# Editing a minibinder against a putative metal-binding domain

The starting design is a helical minibinder of 91 residues that rests its first and fourth helices against a putative metal-binding domain-containing protein from Oxalobacteraceae. The target sequence may represent just one domain of that protein.

Target: MMLRKLSSALAAIFARSAAANPKIACFHCGERVRQKRVVQVVFDGVCRDVCCHGCAAILSTVEQLGQSKQYLAQKQQLD

Starting design: SPPDFFLKIMEILIDFLLSEEFREFLKELKLKGNPKEAAREIAKAFYEYFEKIIEEDEEIEEDEEDEEILRIFFRRFYKAMRVYLEIILKQ

Folding the sequences together gives this model.
Amino acid sequence: MMLRKLSSALAAIFARSAAANPKIACFHCGERVRQKRVVQVVFDGVCRDVCCHGCAAILSTVEQLGQSKQYLAQKQQLD
Amino acid sequence: SPPDFFLKIMEILIDFLLSEEFREFLKELKLKGNPKEAAREIAKAFYEYFEKIIEEDEEIEEDEEDEEILRIFFRRFYKAMRVYLEIILKQ
């Protein structure tokens, strides 16, 4: 009985900790990183989360070349 | 500082990715290239280039942790570049 209440309390604490800093997938390469470590870049009018400045540079380049729609269409085909 | 350093890297990477030389490279790669091998070579070349720049730039304070951070960044850059090449070459 007491162990069940403790287990429930610990689960709630761990869930809150994970919810405070979840892992998210990089918009470009899919690498999962903690949310506080993401780099943000505006791409196709939306703020996208990426895992590093390399991915941000790539998305910025695609945006500057005016190829964001082509990138999205082709990326979807690879899935 | 580390944020300023990565912003400098990002600027240089954007200049490269926009360059006519890289555009010509992409045309060759589309005809008979290997995207994984190309991404590895590009990432290796940039790692070696930035390592040399860090050695020569007195404004960038160098310590033993900076080299490890650079390796981690370029390991991730390899994946970023590989994914990009696969997307634009439809492979």
């Amino acid at each position: 009985m007491m162990l069940r209440k403790l287990s429930s309390a610990l689960a709630a604490i761990f869930a809150r900790s994970a919810a405070a800093n979840p892992k998210i997938a990089c918009f470009h390469c899919g690498e999962r990183v903690r949310q506080k470590r993401v780099v943000q870049v505006v791409f196709d009018g939306v703020c996208r989360d990426v895992c590093c400045h390399g991915c941000a540079a790539i998305l910025s380049t695609v945006e500057q070349l005016g190829q964001s729609k082509q990138y999205l269409a082709q990326k979807q085909q690879l899935d | 500082s580390p944020p300023d350093f990565f912003l400098k890297i990002m600027e240089i990477l954007i200049d490269f990715l926009l360059s006519e030389e890289f555009r010509e490279f992409l045309k060759e790669l589309k005809l008979k290239g290997n995207p994984k091998e190309a991404a590895r070579e590009i990432a290796k070349a940039f790692y070696e280039y930035f390592e040399k720049i860090i050695e020569e730039d007195e404004e960038i304070e160098e310590d033993e942790e900076d080299e490890e951070i650079l390796r981690i960044f370029f390991r991730r850059f390899y994946k970023a570049m590989r994914v990009y090449l696969e997307i634009i070459l439809k492979q």

The binder's helix 1 follows a helical stretch of the target. Phe6 meets the target's His53, Met10 spans His53, Ala56 and Ala57, and Leu13 and Ile14 both touch Ala57. Further along, Leu17 lies against Ile58 and Thr61, and Leu18 against Thr61, Gln64 and Leu65.

From helix 4, the binder's Phe73 contacts the target's Cys52, His53 and Gly54. Lys79 touches Cys29 and forms a salt bridge with Glu31, while Ala80 sits against Cys55 and shares a backbone hydrogen bond with His28. Val83 covers His28 and Cys29, Tyr84 meets Ile58 and Val62, and Ile87 reaches Tyr71, Lys75 and Leu78.

All structures and binding changes described here come from computer prediction, not from laboratory measurement. Each trial edits the binder and is compared with the best design so far, called the template.

## Trial 1: K90S

K90S is predicted to stabilize the complex by a large margin. Lys90, in the loop that ends the binder, only grazes the target's Gln74 and Gln77, whereas serine settles against Leu78. Elsewhere, the binder's Arg76 gains contact with the target's Cys52, and Tyr84 with Tyr71.

Lysine is long, flexible and charged, and here it has no firm partner. A short, neutral side chain may let the end of helix 4 lie closer to the target, which would fit the contacts gained further back along that helix. The K90S design becomes the template.

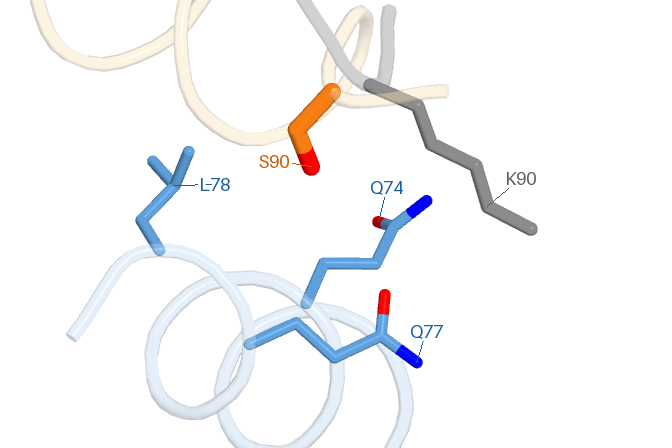
K90S beside the target's Gln74, Gln77 and Leu78, with the old side chain in gray, the new one in orange and target residues in blue. Each close-up shows one of several predicted models, with close polar atoms joined by dashes; the text goes by what most predictions agree on, which may be fewer bonds.

## Trial 2: A80R

The calculation strongly disfavors A80R. In the template, Ala80 of helix 4 tucks its methyl group against the target's Cys55 while its backbone hydrogen-bonds to His28. With arginine there, the binder cannot be placed on the target with confidence.

A backbone hydrogen bond requires a close approach, so the likely trouble is too little room for a long, charged side chain. Ala80 stays.

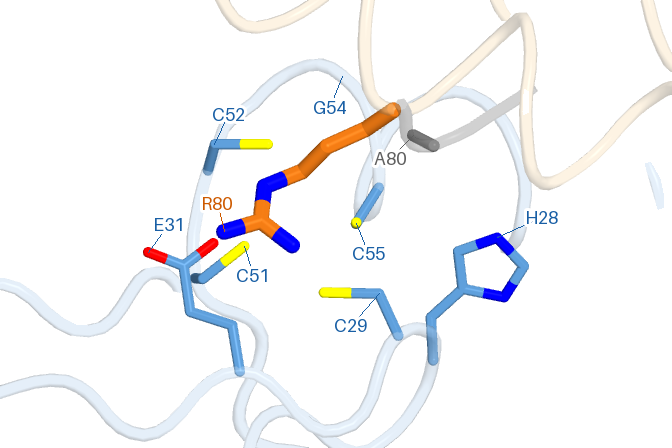
A80R overlaid on the template's pose, near target residues including His28, Cys52, Gly54 and Cys55.

## Trial 3: F6A

F6A gives a much poorer predicted binder. Phe6, near the beginning of helix 1, lays its ring against the target's His53, and the alanine variant has no dependable pose. A methyl group probably cannot reach far enough to cover the histidine, leaving this end of the helix without support. The edit is dropped.

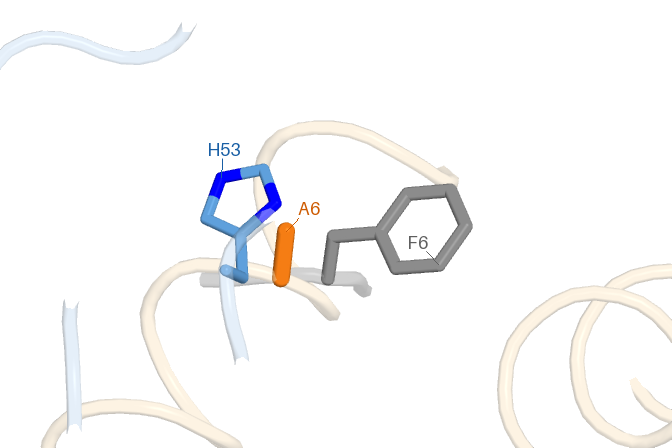
F6A overlaid on the template's pose, next to the target's His53.

## Trial 4: L17E/A80V

Together, L17E and A80V are predicted to be very harmful. The template's Leu17 contacts the target's Ile58 and Thr61, and Ala80 sits by His28 and Cys55. The variant's placement is too uncertain to show what replaces those contacts.

Glutamate would bring a charge to a largely nonpolar patch, and valine would add a branch where the chains come close. Either could be responsible, and neither is kept.

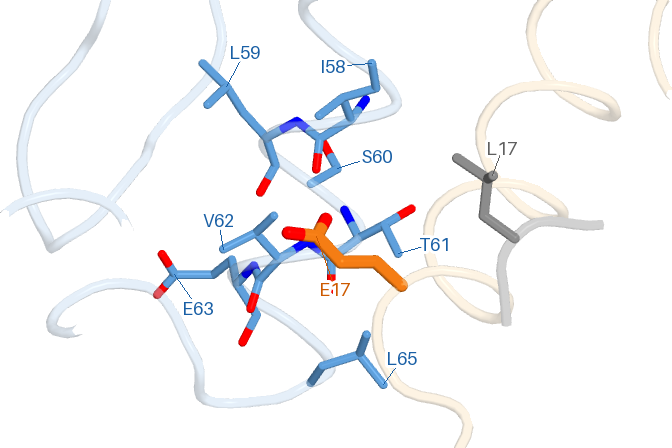
L17E overlaid on the template's pose, near target residues including Ile58, Thr61, Val62 and Leu65.

## Trial 5: R76E

R76E is predicted to destabilize the complex. Arg76 in helix 4 touches the target's Cys52, and so does the glutamate. The contacts change elsewhere: the binder's Ala80 picks up the target's Gly54, but Met10 loses Ala56 and Ile14 loses Ala57.

Shortening the side chain and reversing its charge may shift the binder enough to loosen helix 1. Keeping the local contact does not guarantee that the rest of the interface holds. The template retains Arg76.

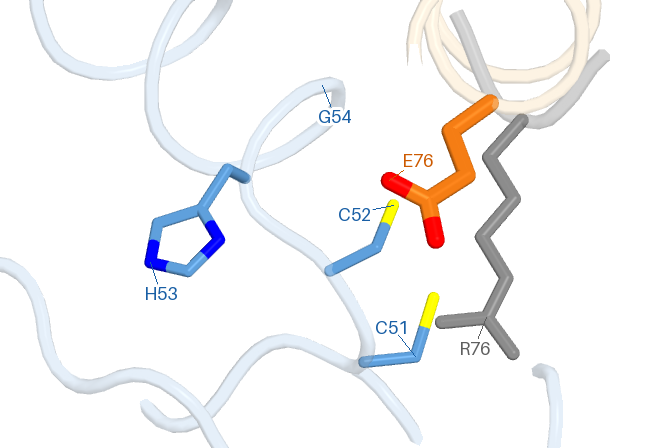
R76E near the target's Cys51, Cys52, His53 and Gly54.

## Trial 6: R23Y

With R23Y, the design is a far poorer predicted binder. Arg23 in helix 2 just brushes the target's Leu65, and tyrosine makes no lasting target contact. The binder's Ala80 gains the target's Gly54, but Met10 lets go of His53 and Ala56, and Ile14 of Ala57.

Helix 1 again loses contacts after an edit made elsewhere, although why this edit disturbs it is unclear. Arg23 remains.

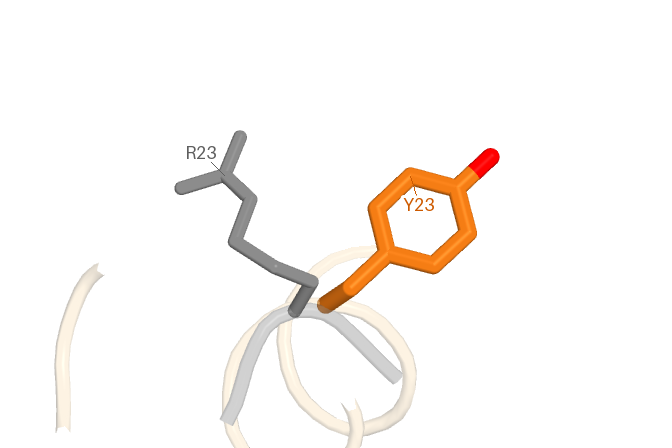
R23Y with the template overlaid on the variant's pose, and no target residue near enough to draw.

## Trial 7: R76V/A80I

The pair R76V/A80I is heavily disfavored by the calculation. The binder adopts a different pose. Position 76 leaves the target's Cys52 and only skims Leu65, while position 80 trades His28 and Cys55 for Thr61, Gln64 and Leu65.

Ile80 thus finds partners, but on the patch that the binder's Leu18 occupies in the starting design. The original arrangement seems unable to accommodate the pair, though this trial cannot separate their effects. Both are discarded.

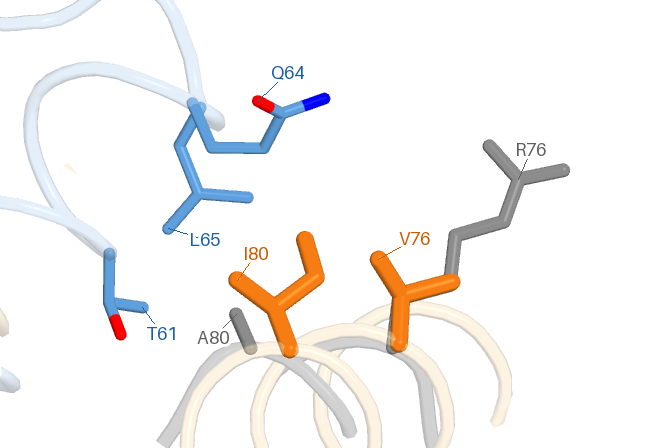
R76V/A80I with the template overlaid on the variant's pose, near the target's Thr61, Gln64 and Leu65.

## Trial 8: V83L

V83L is predicted to destabilize the complex severely. Val83 in helix 4 fits against the target's His28 and Cys29, and with leucine no reliable pose emerges.

Both residues are hydrophobic, but leucine is larger and branches further from the backbone. That extra reach may push helix 4 away from the target loop that also meets Lys79 and Ala80. Valine is retained.

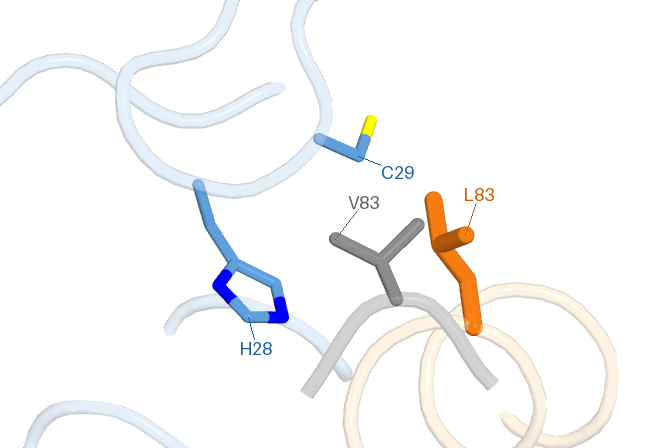
V83L overlaid on the template's pose, beside the target's His28 and Cys29.

## Trial 9: L13G

The prediction for L13G is that it is very harmful. Leu13 covers the target's Ala57 from the middle of helix 1, and the glycine variant has no well-defined position on the target.

Because alanine is so small, the binder must supply most of the bulk in this contact. Glycine supplies none and also tends to weaken helices, and either effect could account for the loss. Leu13 stays.

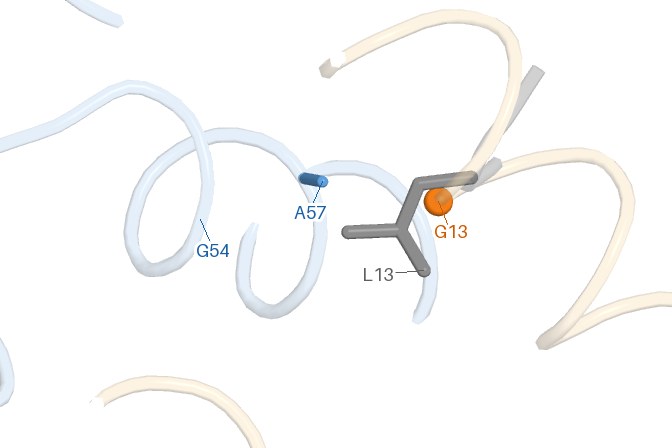
L13G overlaid on the template's pose, near the target's Gly54 and Ala57.

## Trial 10: A80I

On its own, A80I makes a much poorer predicted binder. Where alanine sits closely against the target's His28 and Cys55, isoleucine leaves the binder without a trustworthy pose, so this edit does damage even without R76V.

Charged arginine and nonpolar isoleucine each fare badly alone, and the pair containing valine does too. Size is the simplest shared explanation, and the template keeps Ala80.

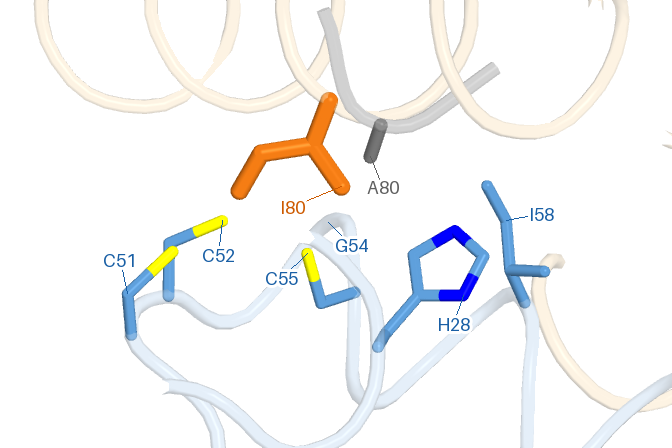
A80I overlaid on the template's pose, near target residues including His28, Gly54, Cys55 and Ile58.

## Trial 11: F6M

F6M is favored by the calculation. Methionine contacts the target's His53 just as phenylalanine does, so a change of partner does not explain the gain.

Taken with F6A, this suggests that position 6 needs nonpolar reach but not an aromatic ring. A flexible methionine may adapt to the histidine more easily than a rigid ring can. F6M joins K90S in the template.

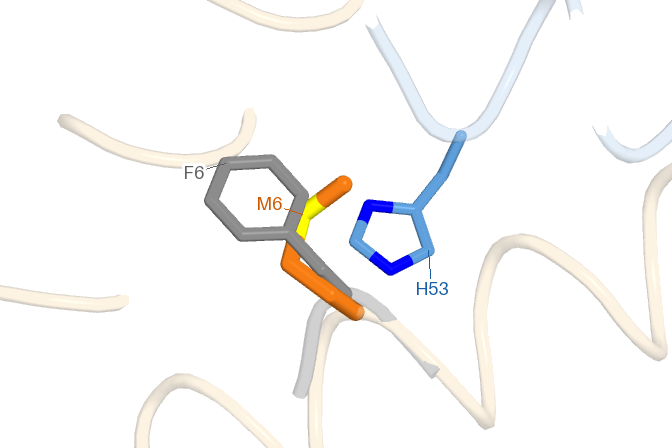
F6M beside the target's His53.

## Trial 12: I14Y/L17F

Combining I14Y with L17F is predicted to destabilize the complex greatly. In the template, Ile14 meets the target's Ala57, and Leu17 meets Ile58 and Thr61. With both replaced, the binder's placement becomes uncertain.

These positions are about a turn apart on helix 1, and adding rings at both may crowd the surface facing the target helix. The loss cannot be assigned to either edit, and neither goes forward.

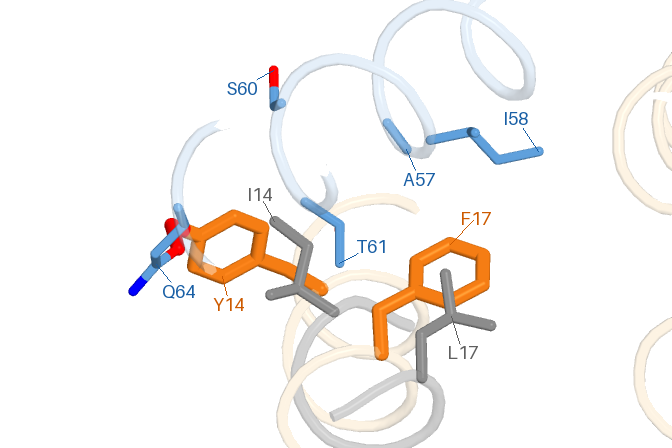
I14Y/L17F near the target's Ala57, Ile58, Ser60, Thr61 and Gln64.

## Trial 13: I14V

The calculation disfavors I14V by a wide margin. Ile14 reaches the target's Ala57, whereas valine loses that contact and makes only a glancing one with Gln64.

Valine is just one carbon smaller, but that may leave it too short to bridge the gap to a small target residue. The template keeps isoleucine.

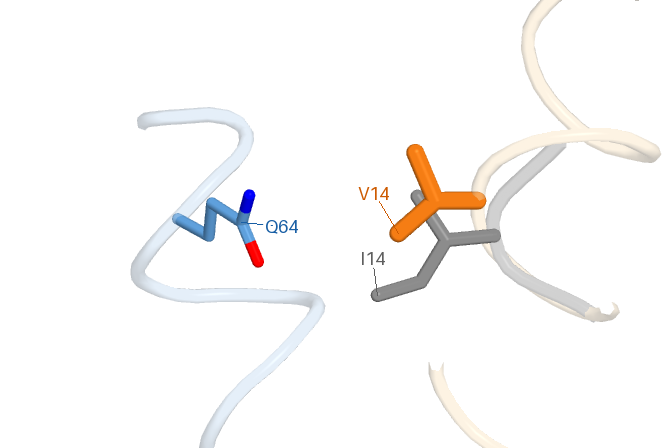
I14V with the template overlaid on the variant's pose, near the target's Gln64.

## Trial 14: I53F

I53F is predicted to be highly harmful. The binder's position 53 lies in helix 3, and neither side chain holds a contact with the target. Even so, the binder's Met10 loses its contact with the target's His53.

The larger ring might disturb how the binder's own helices fit together, but the contacts do not establish a cause. The edit is set aside.

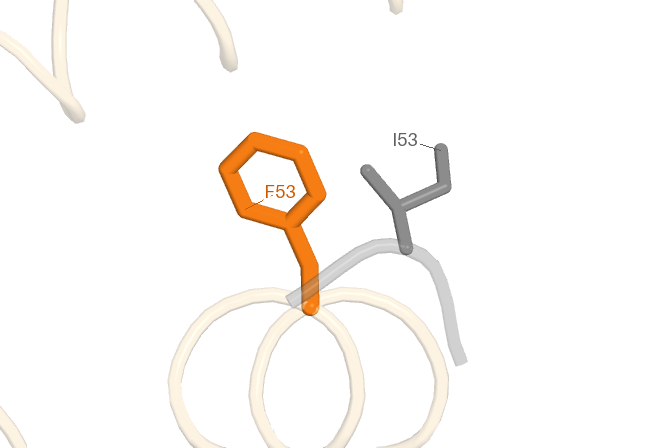
I53F with the template overlaid on the variant's pose, and no target residue within drawing range.

## Trial 15: K27E/I54K

K27E/I54K yields a better predicted binder. The binder's positions 27 and 54, in helices 2 and 3, make no persistent target contact before or after the edits. At the end of helix 4, however, Ile88 gains a backbone hydrogen bond to the target's Gln74.

The benefit appears to be indirect, perhaps through a small adjustment of the binder's fold, and neither edit can be credited alone. Both enter the template.

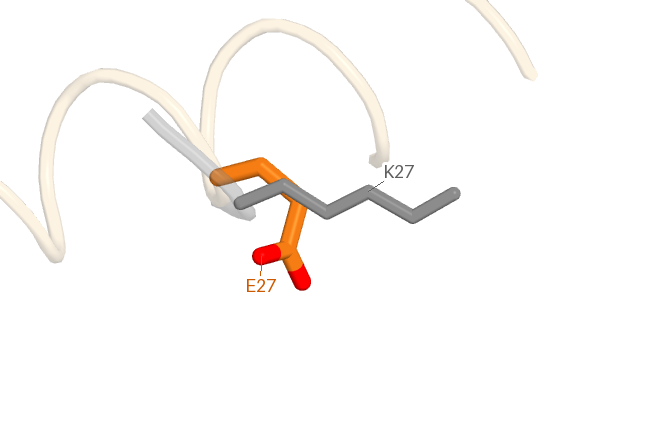
K27E, with no target residue close enough to show.

## Trial 16: I14M

I14M is predicted to be harmless, leaving the design about level with the template. Like isoleucine, methionine touches the target's Ala57, and it also extends to Ser60.

This fits the idea that position 14 needs enough length to reach Ala57, which valine lacks. The added contact brings no clear advantage, so Ile14 stays.

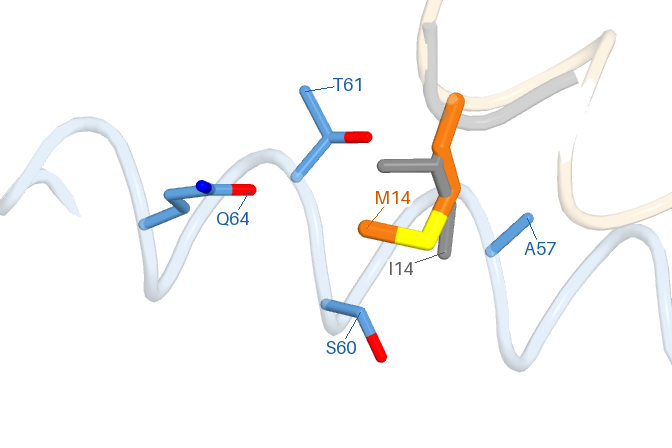
I14M near the target's Ala57, Ser60, Thr61 and Gln64.

## Trial 17: I87S

The calculation goes against I87S. In the template, Ile87 of helix 4 nestles among the target's Tyr71, Gln74, Lys75 and Leu78, while serine makes only faint contact with Gln74 and Leu78. The binder also loses the hydrogen bond from Ile88 to Gln74 and the contact between Ser90 and Leu78.

Isoleucine probably anchors this end of the binder by filling a space that a small, polar side chain cannot. Serine therefore suits position 90 but not nearby position 87, and the edit is dropped.

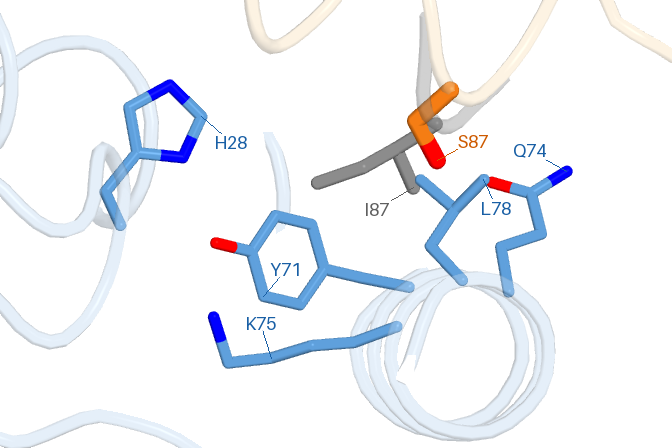
I87S near the target's His28, Tyr71, Gln74, Lys75 and Leu78.

## Trial 18: E11N

E11N is predicted to leave the stability of the complex essentially unchanged. Although position 11 is in helix 1, neither glutamate nor asparagine makes sustained contact with the target. The negative charge appears dispensable, but removing it gains nothing, so the template keeps Glu11.

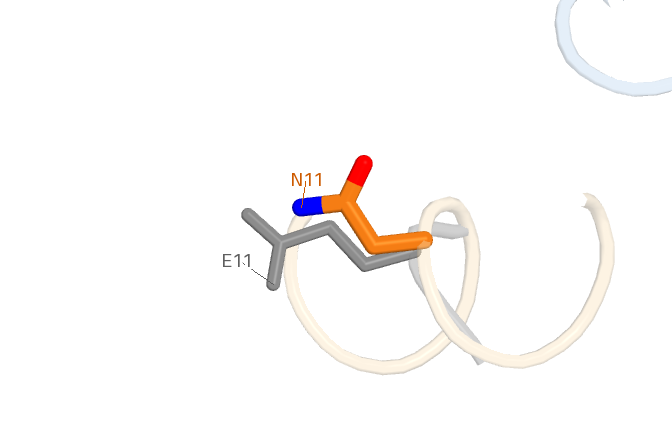
E11N, with no target residue near enough to be drawn.

## The final design

The best design carries F6M/K27E/I54K/K90S. It is a far better predicted binder than the starting design, and its interface is modelled with confidence.

Final design: SPPDFMLKIMEILIDFLLSEEFREFLEELKLKGNPKEAAREIAKAFYEYFEKIKEEDEEIEEDEEDEEILRIFFRRFYKAMRVYLEIILSQ

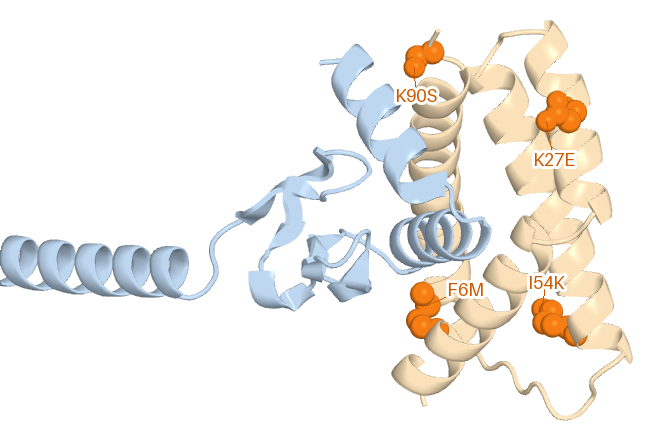
The whole final complex, with the target in pale blue, the binder in pale orange and the side chains at F6M, K27E, I54K and K90S as orange spheres.

## What this target wants from a binder

Along the binder's helix 1, the predictions favor nonpolar side chains with enough reach to cover the target helix. Methionine is the best of those tried at position 6, against the target's His53. Met10, Leu13 and either isoleucine or methionine at position 14 surround Ala57, and Leu17 and Leu18 continue the strip over Ile58, Thr61 and Leu65. Shortening position 6, 13 or 14 is strongly disfavored, as are aromatic rings at 14 and 17 together.

Where helix 4 meets the target's His28, Cys29 and Cys55, the predictions favor small side chains, with alanine at 80 and valine at 83. Every enlargement tried there is disfavored. Arginine is preferred to glutamate at 76, beside Cys52. The final model also keeps the salt bridge from Lys79 to the target's Glu31, sets Met81 against Ile58, and has Tyr84 spanning Ile58, Val62 and Tyr71, though none of these binder positions is tested by an edit.

At the binder's far end, the predictions favor a substantial hydrophobic residue at 87, among the target's Tyr71, Gln74, Lys75 and Leu78, and a short serine over lysine at 90. Away from the interface, they favor K27E/I54K as a pair and argue against the aromatic replacements R23Y and I53F, so even positions with little or no target contact need care.